# How a nanobody's loops fit a MYND-type domain protein

The starting design is a 126-residue nanobody that sits across helices and loops of its target, a MYND-type domain-containing protein from Agaricomycetidae.

Target, possibly a single domain of the protein: MGKITDAEEQLKKAVSVRMENGPAYDAAVSVENLGQVHEVKGDLEEARRVRLSHPADIMVCGNYDCPGETFDRSQLLACSGCQSAFYCGRACQVKDWRARHKTFCKKRT

Starting nanobody: QVQLVESGGGLVQAGGSLRLSCAVSGRTSMVTAMGWFRQAPGKEREFVAGIRRSSGSTYVADSAKGRFTISRDNAKNSVYLQMDSLKPEDTALYYCAATIFGLRSLLELAGLVLYWGQGTQVTVSS

Predicted structure:
């Protein structure tokens, strides 16, 4: 699947540029999108690592329709199954579960 | 895997209308946003319109604003592009596109398209 690899490369560049030049929100969005790439590839451990690679006070909710902007890690709930996707609250977690995450989630042992 | 099949293209006189359809099959629950792009001969492919699956919010490129409308039918897993007041400049191969990534803005769709259709030709004669 060459397109997923191309998306991964573009997102790595976006993270690098935005972490250095901002805005912080755009950097956090790029990191979350990169985490989603790893979910699609089935690598939940890498998805978690990438999502947590940001400074703890610059993350976005895993639900892309979330009205909030950036969050501190302590404000986010992790998916209890995989521990690799993060949400600002249960409502957003349920929305992302139904829309996307249930397809990729794997129980953490 | 997601498959996209466009239909509804054809030949139309300037000022006329066409409605394009895009049928989505496969793991359709993975799709977060869809859109239409077009490519005229000798030009780069360009964004025309996008729609979010969950909210139904839309964005239409400036070149088509007021003339084209994107819509969806989630029950039929289909997306539509209503094209009115067509101009010869609208002549292009029109592609349906889909992503499985979250988008904060539909303008991001161009960089995050994962699935493309084969395209449907729209030809607008003067």
């Amino acid at each position: 699947m060459g397109k997923i690899t191309d998306a991964e490369e573009q997102l790595k560049k976006a993270v690098s540029v935005r972490m250095e030049n901002g805005p912080a929100y755009d950097a956090a969005v790029s990191v979350e999108n990169l985490g989603q790439v790893h979910e699609v590839k089935g690598d939940l451990e890498e998805a978690r690592r990438v999502r947590l690679s940001h400074p703890a006070d610059i993350m976005v909710c895993g639900n892309y329709d979330c009205p909030g902007e950036t969050f501190d890690r302590s404000q986010l709930l992790a998916c209890s199954g995989c521990q690799s996707a993060f949400y600002c609250g249960r409502a957003c977690q349920v929305k992302d579960w139904r829309a996307r995450h249930k397809t990729f989630c794997k129980k953490r042992t | 895997q997601v498959q996209l099949v466009e239909s509804g293209g054809g030949l139309v006189q300037a000022g006329g209308s066409l409605r394009l359809s895009c049928a989505v099959s496969g793991r359709t629950s993975m799709v977060t946003a869809m859109g239409w792009f077009r490519q005229a001969p000798g030009k780069e492919r360009e964004f025309v319109a996008g729609i979010r699956r969950s909210s139904g919010s839309t964005y239409v490129a400036d070149s088509a604003k007021g003339r084209f409308t994107i819509s969806r039918d989630n029950a039929k897993n289909s997306v539509y592009l209503q094209m009115d007041s067509l101009k010869p400049e609208d002549t292009a191969l029109y592609y349906c596109a889909a992503t499985i990534f979250g988008l904060r803005s539909l303008l991001e769709l161009a960089g995050l398209v994962l699935y493309w259709g084969q395209g449907t030709q729209v030809t607008v004669s003067s």

All structures and binding effects here are computed, with nothing measured at the bench. Numbering is sequential along each chain rather than by an antibody scheme, and residues are the binder's unless marked as the target's.

CDR3 dominates the interface. Ile100, Phe101, Leu112 and Leu114 lie against target helices, while Arg104 reaches the backbone of a target loop at Cys61, Asn63 and Tyr64. In CDR1, Met30 rests on target Thr103 and Phe104, and in CDR2, Ser54 hydrogen-bonds to target Tyr64 and Asp65. Each design is built on, and compared with, the best so far, called the parent sequence.

## Around target Tyr64

T32I replaces a CDR1 threonine lying against target Tyr64. The change is predicted to make the nanobody bind better, and it enters the parent sequence. Ile32 keeps the contact, although Ser54 loses its bond to target Asp65. A nonpolar side chain probably suits the aromatic ring better.

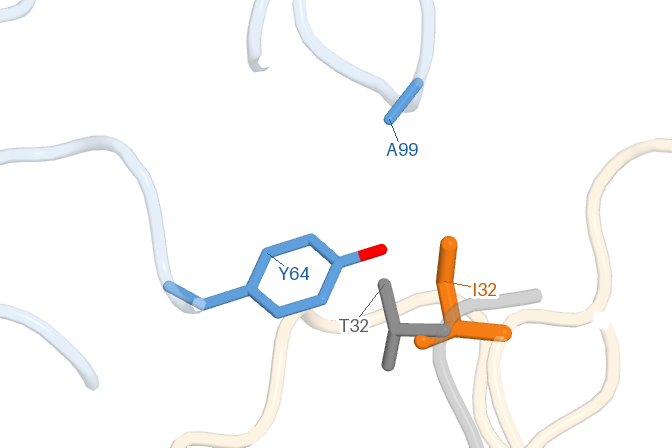
T32I beside target Tyr64 and Ala99, with the old side chain gray, the new one orange and target residues blue. The close-ups each come from a single predicted structure, whose polar contacts are dashed; the text follows the consensus of the predictions, so the two can differ.

G102I and R104G alter Gly102, whose backbone bonds to target Gln36, and Arg104, which lies on target Val29, Val60 and Tyr64. The pair is expected to lower affinity. The binder shifts, Ile102 meets target Val29 and Asn33, and Gly104 holds nothing. Losing arginine's bonds to the target loop is a plausible cost.

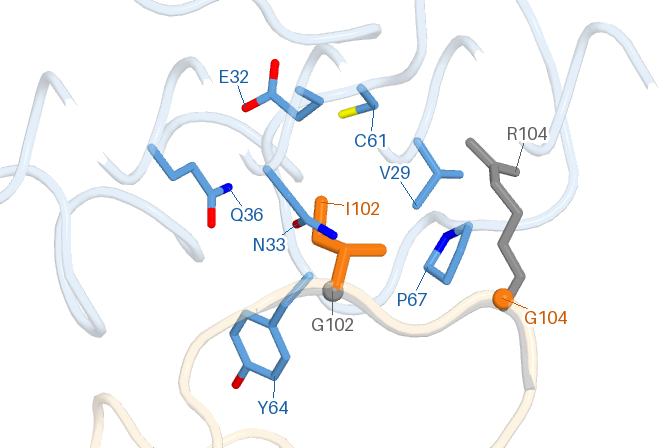
R104G and G102I near target Val29, Asn33 and Tyr64, with the old binder overlaid on the new pose.

I32Y, L112R and Y115K change the isoleucine on target Tyr64, a leucine grazing target Leu11 and Asn33, and a tyrosine with no lasting contact. With these, the binder is expected to bind much less tightly. No reliable pose emerges, so crowding at 32 or misplaced charge at 112 remain guesses.

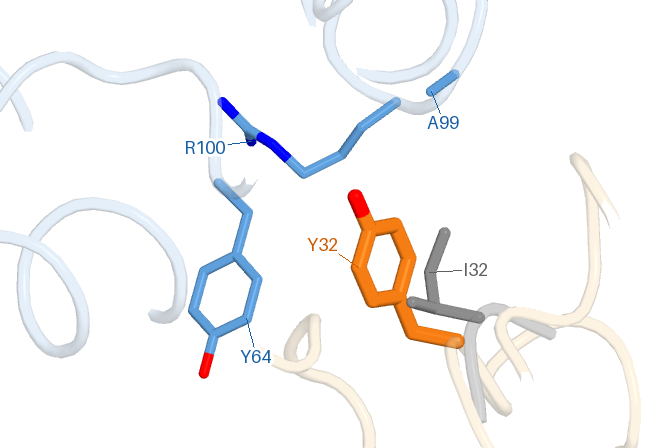
I32Y with target Tyr64, Ala99 and Arg100.

## CDR3 along the helices

G111P replaces a glycine that brushes target Ala7. The predicted verdict is an impaired binder. Pro111 only skims target Ala7 and Gln10, while Ile32 gains contact with target Arg100. The contacts don't explain the loss, though proline may restrict a backbone that needs glycine's freedom.

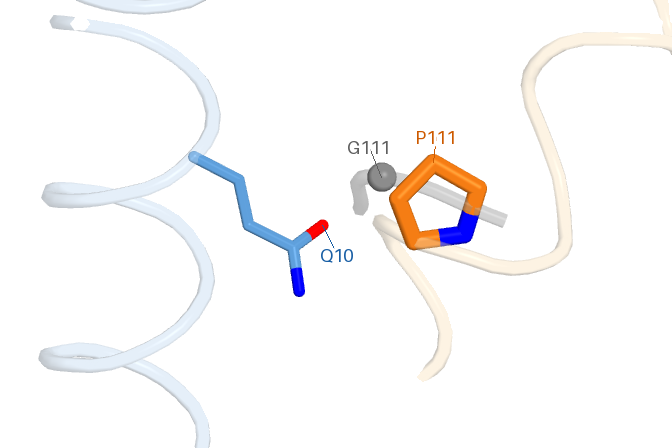
G111P beside target Gln10.

I100M, G102D and G111Y alter the isoleucine on target Val40 and Phe104 and the glycines by target Gln36 and Ala7. Predicted affinity goes down. In a shifted pose, Met100 meets target Gln36, Val37 and Val40, Asp102 meets target Asn33 and Tyr64, and Tyr111 meets target Gln10. Partly burying aspartate's charge may outweigh these contacts, but no change is isolated.

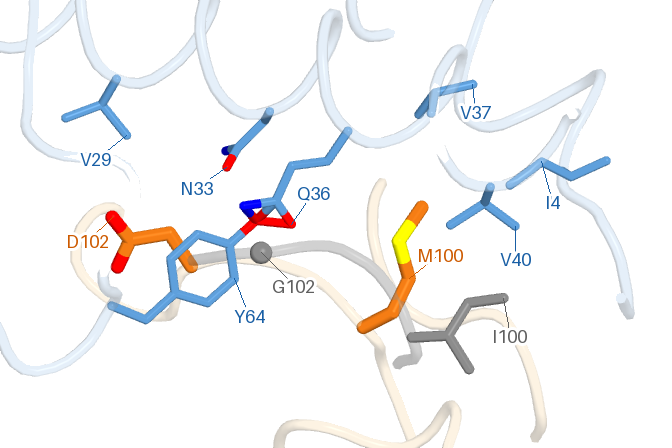
G102D and I100M near target Asn33, Val40 and Tyr64, with the old binder overlaid on the new pose.

L106P changes a CDR3 leucine with no stable target contact. In the model, it makes the nanobody bind far worse. Pro106 makes no contact either, while Arg52 gains a salt bridge to target Asp65 and Trp116 leaves target Lys3. The effect is probably indirect, through the loop's shape in this parent sequence.

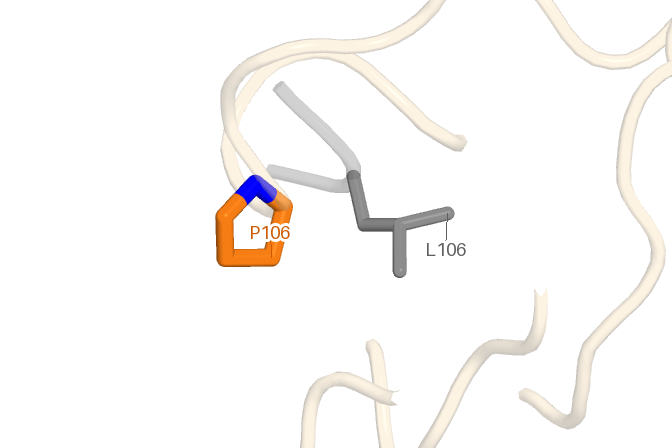
L106P with the old binder overlaid on the new pose and no target residue close enough to draw.

L103I, R104E and L114I change a leucine brushing target Tyr64, the arginine bonded to the target loop, and a leucine on target Lys3 and Ile4. Together they are expected to lower affinity sharply. The binder cannot be placed confidently. Glutamate is a suspect, since its side chain cannot donate arginine's hydrogen bonds to backbone carbonyls.

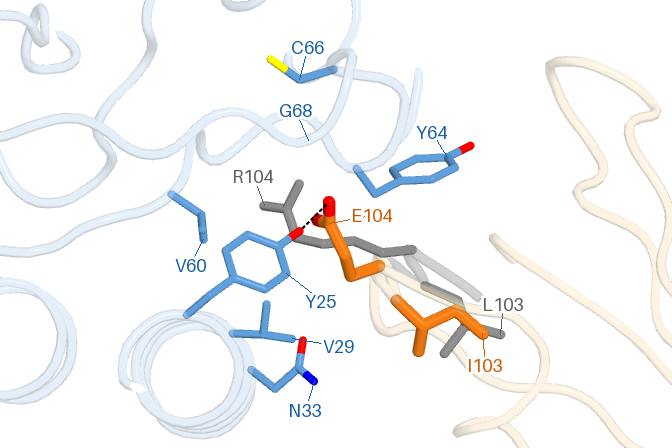
R104E and L103I with target Tyr25, Val29, Val60 and Tyr64.

V31I, S55G and G102R change noncontacting residues in CDR1 and CDR2, plus the glycine bonded to target Gln36. With these, the binder is expected to bind more tightly, and all three are carried forward. The pose shifts, and Arg102 takes over Arg104's role, lying on target Val29 and Tyr64 and bonding to the backbone of target Cys61 and Asn63. Its own backbone bonds to target Asn33, while Arg27 and Ser29 gain bonds to target Thr103 and Ala99, respectively. Arginine's long stem and hydrogen-donating tip seem suited to this site, though the other changes may contribute.

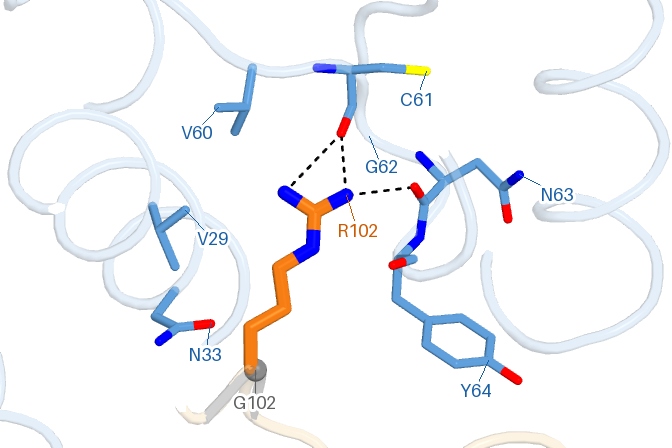
G102R among target Val29, Asn33, Cys61, Asn63 and Tyr64, with the old binder overlaid on the new pose.

## The rim of the interface

E108L replaces a CDR3 glutamate salt-bridged to target Arg18. The computed verdict is a weaker binder. Leu108 only grazes that arginine, so the lost charge pairing is the likely cause.

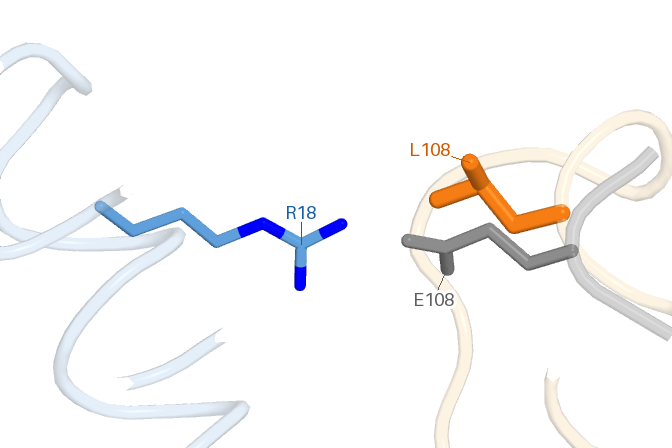
E108L beside target Arg18.

R53W, L103T and L107E change a CDR2 arginine skimming target Tyr64 and two CDR3 leucines without steady contacts. Predicted affinity falls steeply. None of the new residues engages the target, so the contacts leave a drop this large unexplained.

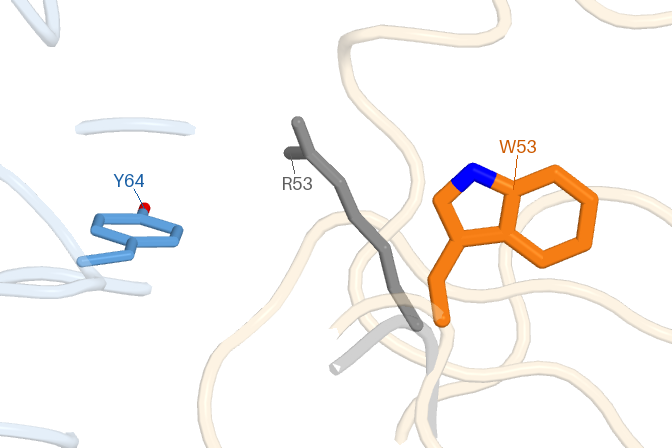
R53W near target Tyr64.

R27Q, I100N and G111T alter the arginine bonded to target Thr103, an isoleucine now brushing target Gln36 and Val40, and the glycine near target Gln10. They make the modelled binding worse. Gln27 keeps the bond, Asn100 grazes target Gln36 and Thr111 rests on target Gln10, but Ser29 no longer nestles against target Ala99. Replacing Gly111 may again contribute.

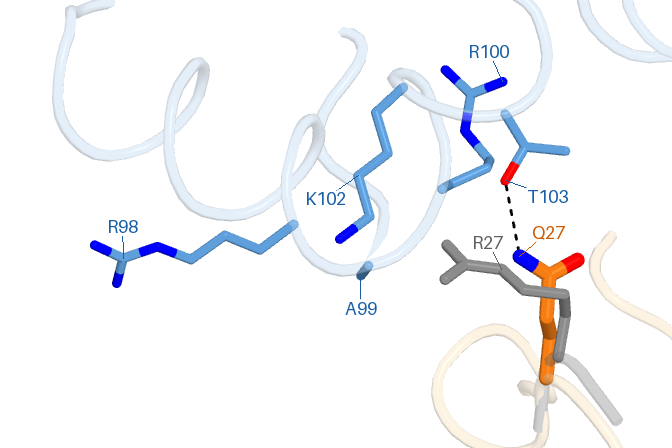
R27Q near target Ala99 and Thr103.

L106P and L107G replace neighboring CDR3 leucines, neither in steady contact with the target. The pair is expected to raise affinity, and both join the parent sequence. The new residues also stay clear of the target. Elsewhere, Arg52 and Ser54 engage target Asp65 and the Ile100 backbone bonds to target Gln36, while the Glu108 salt bridge goes and Leu112 loosens from target Leu11.

A reshaped loop seems likely. L106P alone is strongly disfavored in an earlier parent sequence, so the adjacent glycine or the intervening changes may accommodate the proline.

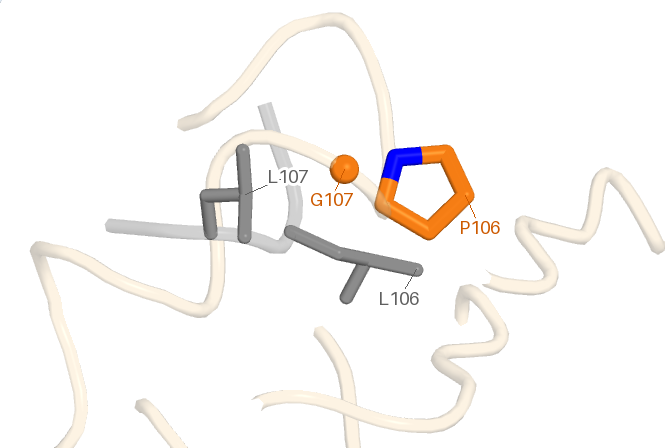
L106P and L107G, with no target residue close enough to draw.

## CDR1 and the center of CDR3

R27V, I32R and L112A change the arginine on target Thr103, the isoleucine on target Tyr64 and the leucine skimming target Leu11. With these, the binder is expected to bind far less tightly. There is no dependable pose, but valine cannot make Arg27's side-chain hydrogen bond, and charge may fit poorly at 32.

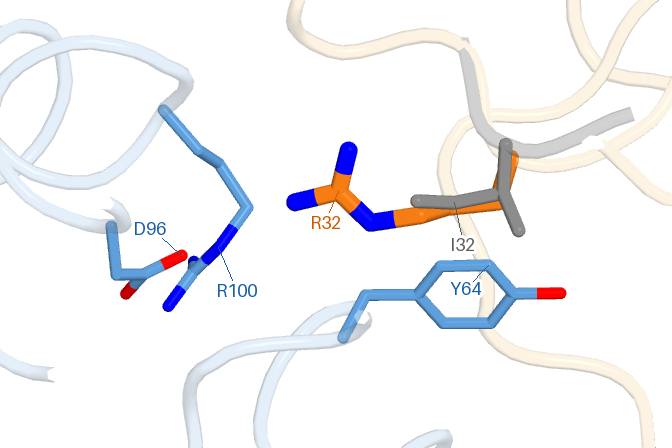
I32R with target Tyr64, Asp96 and Arg100.

M30I, R102F and E108L alter the methionine on target Arg100 and Phe104, the arginine bonded to the target loop, and a glutamate now free of the target. The predicted verdict is a severely impaired binder. Its placement is uncertain, though phenylalanine's inability to replace arginine's hydrogen bonds may matter.

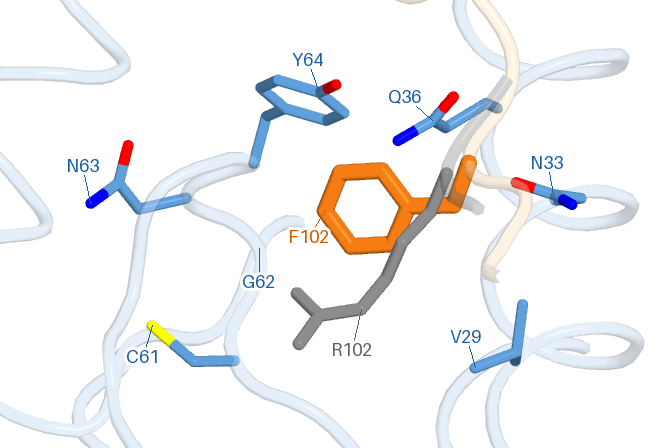
R102F with target Val29, Cys61, Asn63 and Tyr64.

S29F, F101I and R104N change the serine bonded to target Ala99, the phenylalanine among target Ala7, Leu11, Asn33 and Val37, and the arginine now on target Tyr25. Predicted affinity drops a long way. Without a trustworthy pose, the cost cannot be divided among these contacts.

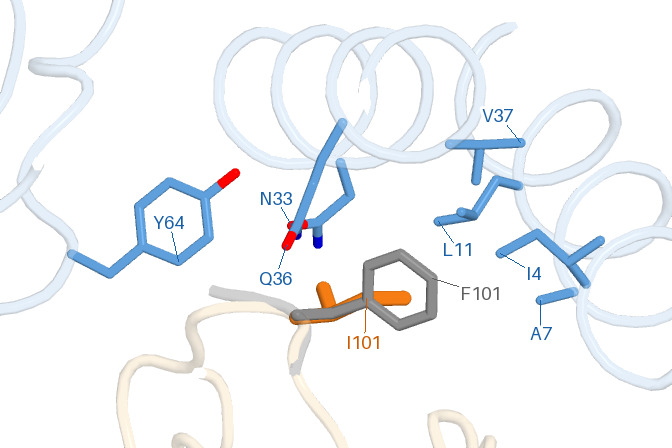
F101I near target Ala7, Leu11 and Val37, with the variant overlaid on the earlier pose.

R27A, F101L and R102Q replace the residues on target Thr103, the Ala7 and Val37 patch, and the Cys61 loop. They are predicted to make binding much worse. The binder shifts: Ala27 loses contact, Leu101 moves to target Ile4, Gln36 and Val40, and Gln102 lies on target Tyr64 and Arg100. Arg104 returns to target Cys61, but Ser29 leaves target Ala99. Shorter side chains apparently cannot maintain the arrangement.

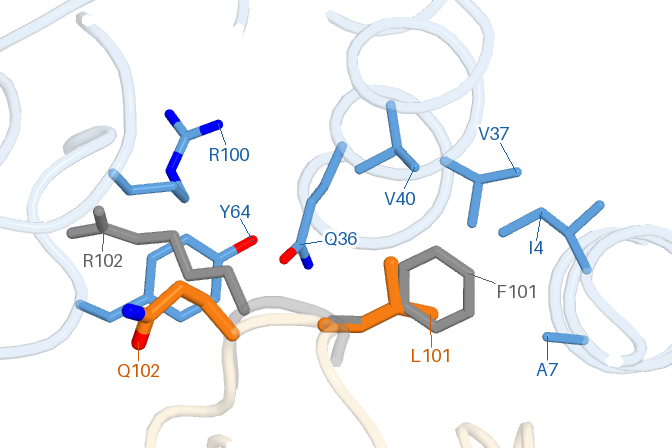
R102Q and F101L near target Ile4, Gln36 and Tyr64, with the old binder overlaid on the new pose.

F101T alone replaces the ring lying among target Ala7, Leu11, Asn33 and Val37. It is expected to lower affinity greatly, and no convincing pose remains. Threonine is probably too small and polar to cover this mostly hydrophobic patch.

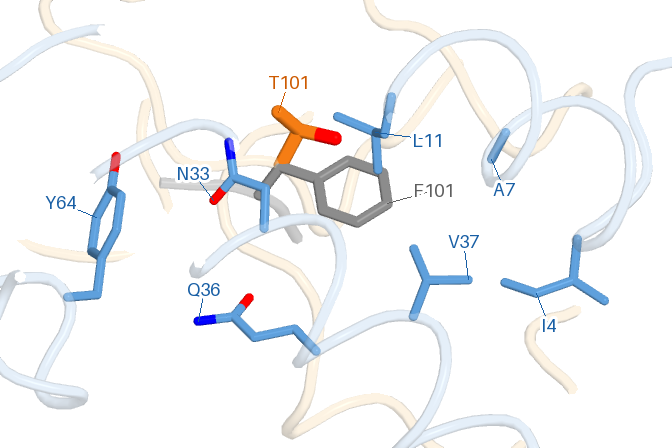
F101T with target Ala7, Leu11, Asn33 and Val37.

M30I, R52S and R102F change the methionine on target Arg100 and Phe104, the arginine paired with target Asp65, and the arginine on the target Cys61 loop. With these, the binder is expected to bind less tightly. Ile30 keeps only target Arg100, and Ser52 and Ser54 let go of target Asp65 as Arg53 takes over the salt bridge. Phe102 preserves the packing but loses the bonds to target Cys61 and Asn63, suggesting that bulk alone is insufficient.

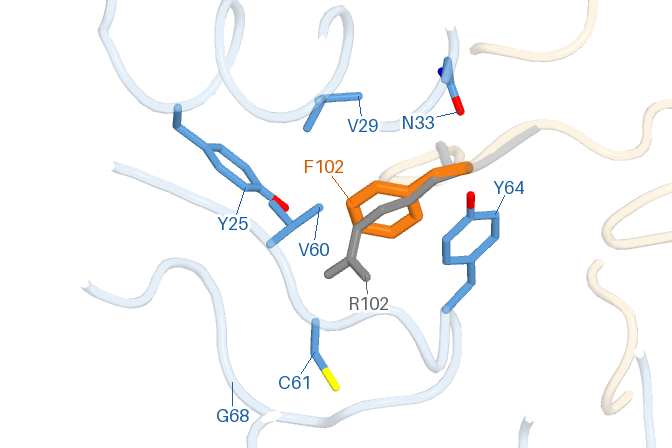
R102F among target Val29, Val60, Cys61 and Tyr64.

## The whole interface

The best design carries V31I, T32I, S55G, G102R, L106P and L107G. It is predicted to bind far better than the start, with moderate confidence in the modelled interface.

Its sequence: QVQLVESGGGLVQAGGSLRLSCAVSGRTSMIIAMGWFRQAPGKEREFVAGIRRSGGSTYVADSAKGRFTISRDNAKNSVYLQMDSLKPEDTALYYCAATIFRLRSPGELAGLVLYWGQGTQVTVSS

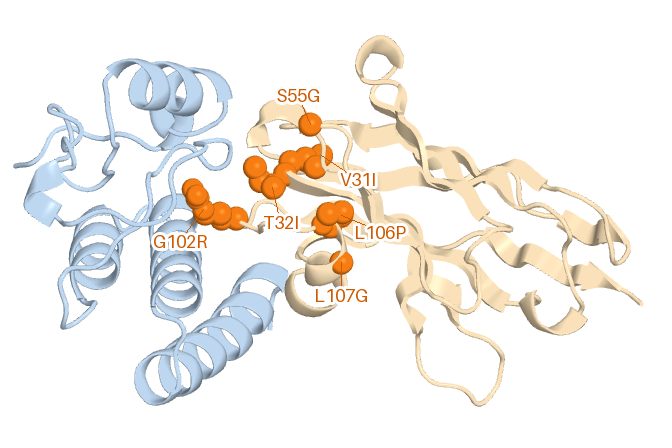
The final complex, with the target pale blue, the binder pale orange and side chains that differ from the start as orange spheres.

The predictions favor a large hydrophobic ring at binder position 101, covering target Ala7, Leu11 and Val37. They also favor an arginine reaching the backbone of target Cys61 and Asn63, supplied in the best design by position 102. Every design lacking an arginine at both 102 and 104 fares worse, although each includes other changes.

Around this core, the models favor nonpolar Ile32 on target Tyr64. They retain Met30 and Leu114 for packing, Arg27 and Ser29 for hydrogen bonds to target Thr103 and Ala99, and Arg52 and Ser54 facing target Asp65.

The predictions argue against shrinking Phe101, putting acidic residues at 102 or 104, or replacing Gly111. Pro106 is favored only in the design that also introduces Gly107, so those two are best kept together, even though neither holds the target.